A single aspartate stands out in a site that is otherwise mostly greasy, with a few arginines around it. The site belongs to the SGNH hydrolase-type esterase domain-containing protein from Rhodospirillales, and the binder set against it is a 94-residue helical minibinder. The structures and the changes in binding described here are all computed predictions, not measurements.

Target: MIRRLCLLLALLVPFTAQAHVNLAAVPIGRMDLPWWRHRFEHTKQEAREHPDARLVWLGDSITEYWHREGPNPYQQILPIWRHYYGRYDALNFGLIGDTTASVIWRIDHGEFAGLHPRLVVLLIGANNLGRTHWGADQTVPGIEEVVRDLHRHVPGAHVLLLGILPSIRSAWISAQTRIINADLARRYAGSRLVTFRNVGHVLEVDGRADPALYVDPRMHPPEPALHPDAEGMRRIAAALQPTITRLMR

Starting binder: MSKSQKEKAKKALEAFLKEIEKILKENNIDLDNEKDLDFFFKKFEKLVKKYVKNFKDLSDEDKILIVQRALHRIIDIFDEHKKEYKKRKKKKKK

The aspartate is target D32, and in the starting model binder R73 forms a salt bridge with it. Most of the remaining surface is hydrophobic: target L5, L8, L9, L11 and L12 line up against binder helix 2 and part of helix 3, while V13, F15, V21, V26 and W134 meet helix 3. Target R4, R30 and R131 add positive charge, answered by binder D38, D76 and D79. Each mutant below is compared with the template, meaning the best design up to that point.

### V52→I

Binding strength for the V52→I mutant is predicted to be far lower than for the template. V52 sits on binder helix 2, where it rests against target L12 and P14. The model finds no reliable placement for the isoleucine. The likely reason is size: the side chain is slightly larger, and this spot may have no room for it. The template stays as it was.

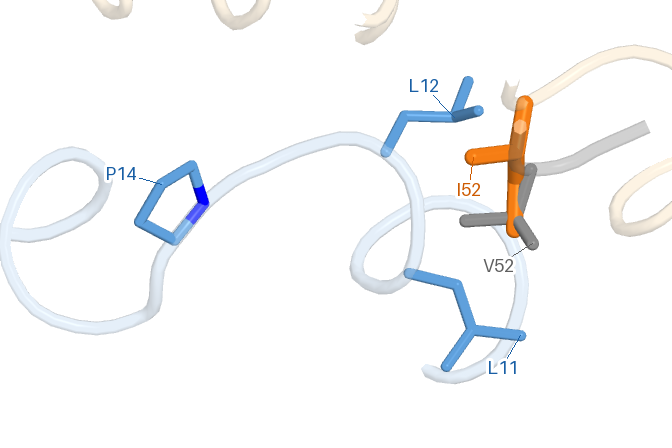
Binder V52→I beside target L11, L12 and P14, with the old side chain in gray, the new one in orange and the target in blue. Each close-up shows one of several predicted models, with close polar atoms joined by dashes; the text goes by what most predictions agree on, which may be fewer bonds.

### F41→Y + L71→V + R73→Y

With F41→Y + L71→V + R73→Y, the binder is modelled as much less sticky toward the target. On helix 2, Y41 keeps its contacts with target R4, L5 and L8, and its side chain hydrogen-bonds to the backbone of M1 in place of packing there. On helix 3, L71 touches L5, L9, T132 and W134, but V71 only grazes L9 and T132. Y73 still lies against D32 and hydrogen-bonds to the backbone of G29, yet the salt bridge is gone. Losing a charge pair and some greasy contact probably hurts, though the three changes cannot be separated. The template is unchanged.

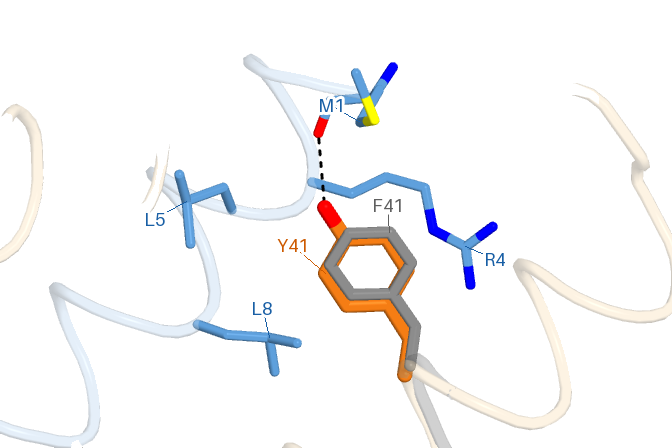
Binder F41→Y beside target M1, R4, L5 and L8.

### R73→E

What happens to predicted binding with R73→E is that it goes down sharply. In the template, R73 on helix 3 both packs against target D32 and pairs with its charge. The model cannot place E73 with confidence. The inferred cause is simple: glutamate is negative, as is D32, so attraction turns into repulsion. The change is not carried forward.

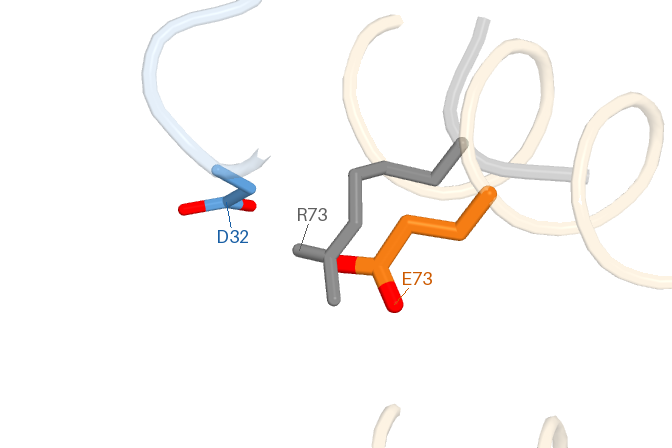
Binder R73→E beside target D32.

### I64→A + Q68→N + D79→E

Binding strength for the I64→A + Q68→N + D79→E mutant is predicted to be higher than for the template. All three changes lie on helix 3. A64 keeps contact with target F15 and V26 but gives up V21. N68 holds everything Q68 had: side-chain hydrogen bonds to the backbone of L23 and V26, and packing on L23 and I28. E79 keeps the salt bridge with R131. Nearby, the unchanged V67 now also reaches L9 and L23. A smaller residue at 64 may let its neighbors sit closer, but the gain belongs to the three changes together. This mutant becomes the template.

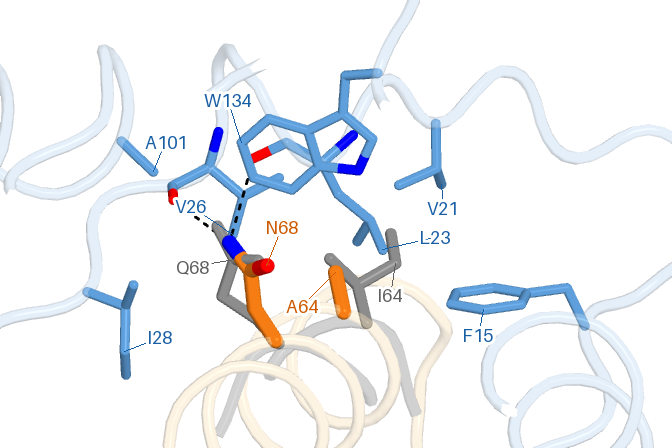
Binder I64→A and Q68→N beside target F15, V21, L23, V26 and I28.

### K63→M + R73→H + I74→W

With K63→M + R73→H + I74→W, the binder is expected to be far less sticky toward the target. K63, on helix 3, packs against target V13, P14 and F15, and its side chain hydrogen-bonds to the backbone of P14; M63 holds no lasting contact. H73 still touches D32, but through a hydrogen bond and not a salt bridge. W74 leaves L5 for L9 and L12. Elsewhere, binder L37 and F41 let go of M1, and F44 lets go of L5. Methionine has no charge and no hydrogen to donate, which may explain part of the loss, but the shares are unknown. The template stands.

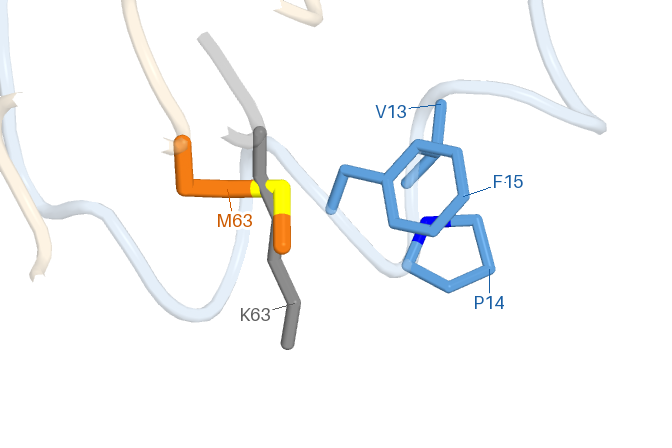
Binder K63→M beside target V13, P14 and F15.

### L71→F + I75→V + F78→L

What happens to predicted binding with L71→F + I75→V + F78→L is that it goes down. F71 keeps all the contacts of L71 and adds target I2 and C6. V75 keeps only R131, where I75 also met I2 and T132. L78 still packs on M1, as F78 did, while binder L31 loses its hold there. The shorter valine may cost more than the larger phenylalanine adds, but that is a guess, since the changes come together. The template is kept.

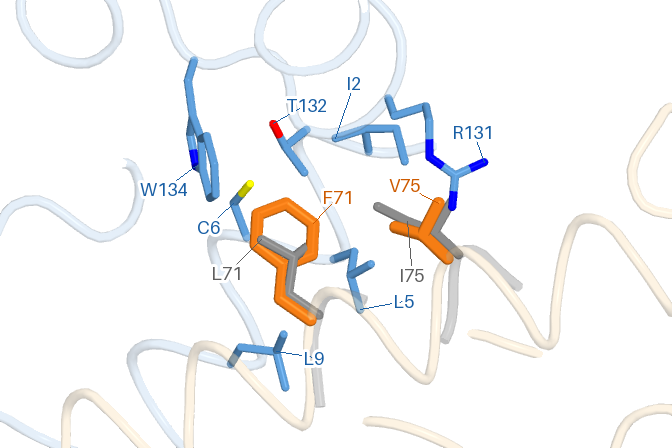
Binder L71→F and I75→V beside target I2, L5, L9, R131, T132 and W134.

### L65→Y

Binding strength for the L65→Y mutant is predicted to be higher than for the template. L65, on helix 3, only brushes target V26, P27 and I28, whereas Y65 packs firmly on I28. Around it, N68 gains contact with V26, and binder R69 forms a second salt bridge with D32. There are costs: D60 loses its packing on F15 and its hydrogen bond to T16, and binder E14 comes near D32, which has the same charge. The larger aromatic ring probably covers more of the greasy I28. This mutant becomes the template.

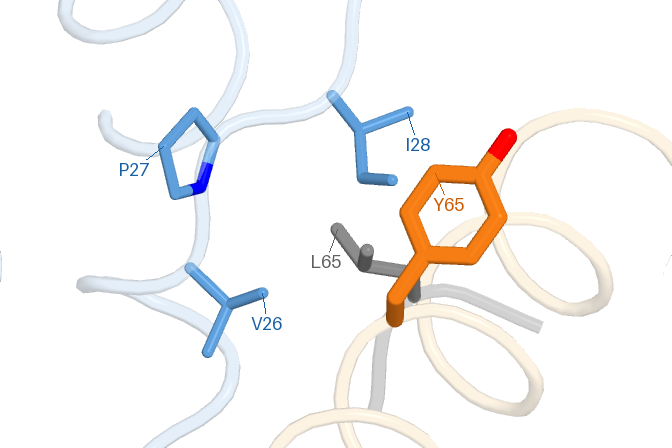
Binder L65→Y beside target V26, P27 and I28.

### A64→I

With A64→I, the binder is modelled as less sticky toward the target. This puts isoleucine back at position 64, now in a different background. I64 touches target F15 as well as V21 and V26, so its own contacts increase. Others are lost: F44 from L9, N68 from V26, and E80 from L33. The extra bulk may disturb the packing around it. The template does not change.

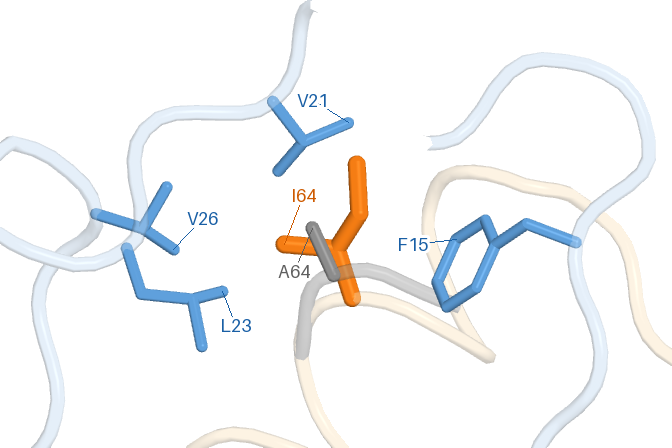
Binder A64→I beside target F15, V21, L23 and V26.

### V67→Q + I74→M + I75→V

What happens to predicted binding with V67→Q + I74→M + I75→V is that it goes down. V67, on helix 3, packs on target L9, V13, F15 and L23. Q67 keeps only L23, adding T16 through packing and a hydrogen bond. M74 loses touch with L5, and V75 again keeps only R131. The whole pose shifts, and binder F41 loses M1 and R4. A polar glutamine is a poor match for a greasy pocket, which may contribute. The template stays.

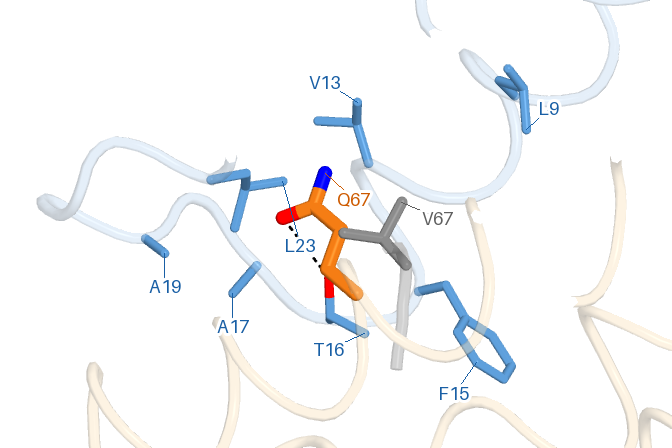
Binder V67→Q beside target L9, V13, F15, T16 and L23.

### N68→R + A70→L + E80→I

Binding strength for the N68→R + A70→L + E80→I mutant is predicted to be far lower than for the template. In the template, N68 bonds to the backbone of target L23 and V26, A70 sits against L9, and E80 lies on L33. None of the three replacements gets a trustworthy position, so the contacts cannot say which does the harm. Arginine and leucine are much larger than the residues they replace, and crowding is one possibility. The template is retained.

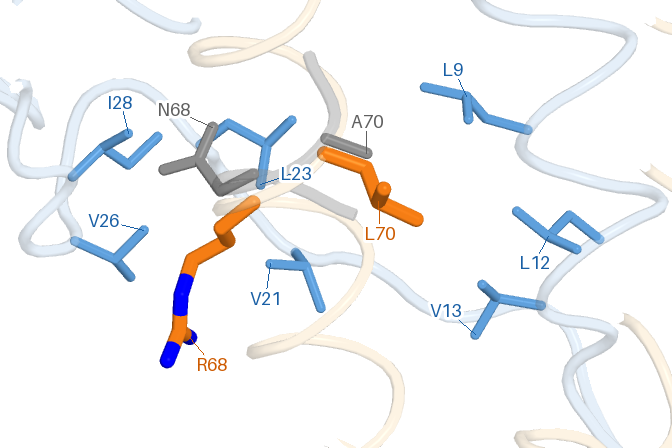
Binder N68→R and A70→L beside target L9, L12, V13, L23, V26 and I28.

### F44→M + V52→I + R73→I

With F44→M + V52→I + R73→I, the binder is expected to be less sticky toward the target. F44, on helix 2, spans target L5, L8 and L9; M44 keeps only L8. I52 stays on L12 but loses P14. I73 hardly meets D32, and an uncharged side chain cannot form the salt bridge, a plausible part of the loss. D60 regains F15 and T16, without rescuing the mutant. The template is unchanged.

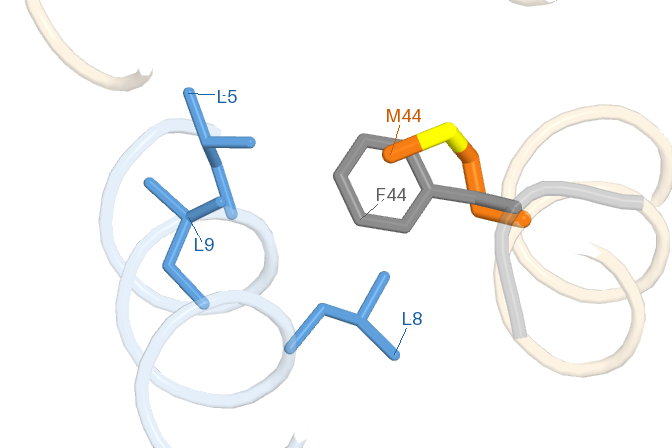
Binder F44→M beside target L5, L8 and L9.

### A64→S + L71→V + R73→E

What happens to predicted binding with A64→S + L71→V + R73→E is that it goes down sharply. No new side chain is placed reliably, so the contacts of A64 with target V21 and V26, of L71 with L5, L9, T132 and W134, and of R73 with D32 all become uncertain. The reversed charge at 73 is a likely contributor, since that change alone is also predicted to be very harmful. The parts played by S64 and V71 stay open. The template holds.

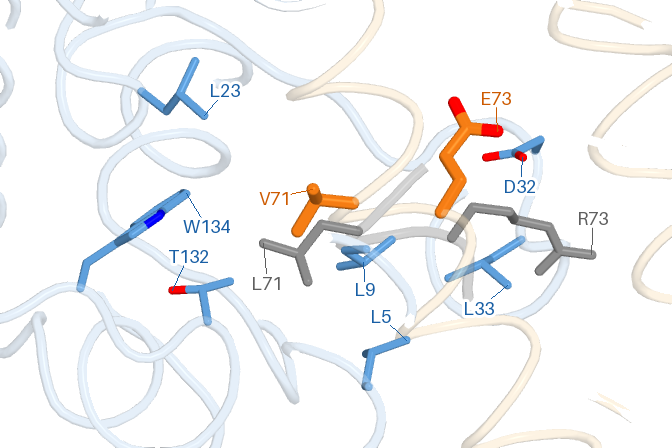
Binder L71→V and R73→E beside target L5, L9, D32, T132 and W134.

### L37→E

Binding strength for the L37→E mutant is predicted to be about level with the template. L37, on helix 2, packs on target M1. E37 gives that up and forms a salt bridge with R4. One greasy contact is traded for one charge pair, and the two may roughly cancel. The template keeps L37.

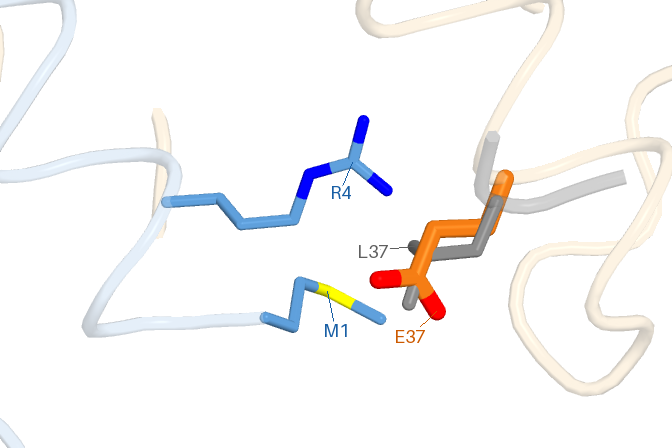
Binder L37→E beside target M1 and R4.

### K86→R

With K86→R, the binder is modelled as about equally sticky toward the target. Near the end of helix 3, neither K86 nor R86 makes a lasting contact, and both are positively charged, so little change is to be expected. The template keeps K86.

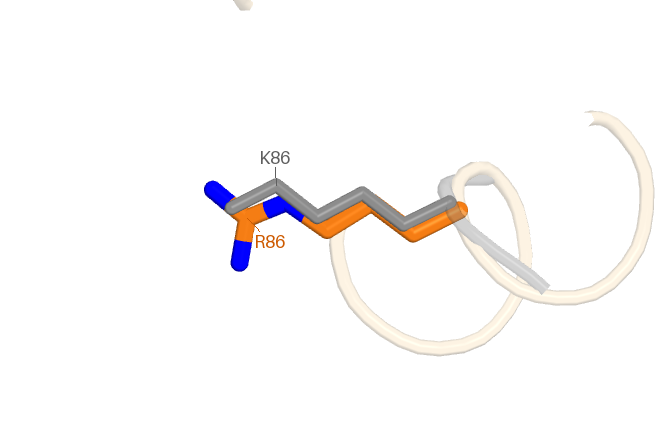
Binder K86→R, with no target residue close enough to be drawn.

### The best design

The best predicted design is the L65→Y mutant, which carries I64→A, Q68→N, D79→E and L65→Y. It is predicted to bind better than the starting binder.

Final binder: MSKSQKEKAKKALEAFLKEIEKILKENNIDLDNEKDLDFFFKKFEKLVKKYVKNFKDLSDEDKAYIVNRALHRIIDIFEEHKKEYKKRKKKKKK

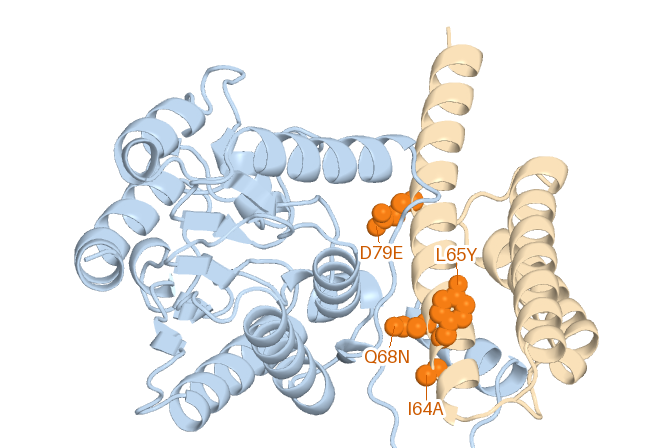
The whole final complex, with the target in pale blue, the binder in pale orange and the side chains that differ from the start as orange spheres.

### What this target wants from a binder

The predictions favor a positive charge facing target D32. Arginine at 73 is the clearest case: glutamate alone is predicted to be very damaging, and tyrosine, histidine and isoleucine all appear in weaker mutants, though always with other changes.

Along the target's leucines, they favor well-fitted hydrophobic side chains: phenylalanine at 41 and 44, valine at 52 and 67, leucine at 71 and isoleucine at 75. Only V52 is tested alone, so the others are less certain. Bigger is not always better. Position 64 favors alanine over isoleucine in the final background, while position 65 gains from tyrosine over I28.

Lysine at 63 and asparagine at 68 offer side-chain hydrogen bonds to the target's backbone, and seem worth keeping. Acids at 38, 76 and 79 suit target R4, R30 and R131. Position 37 tolerates either leucine or glutamate, and position 86 appears free to vary. What to avoid is negative charge at 73, and probably added bulk where helix 3 already fits closely.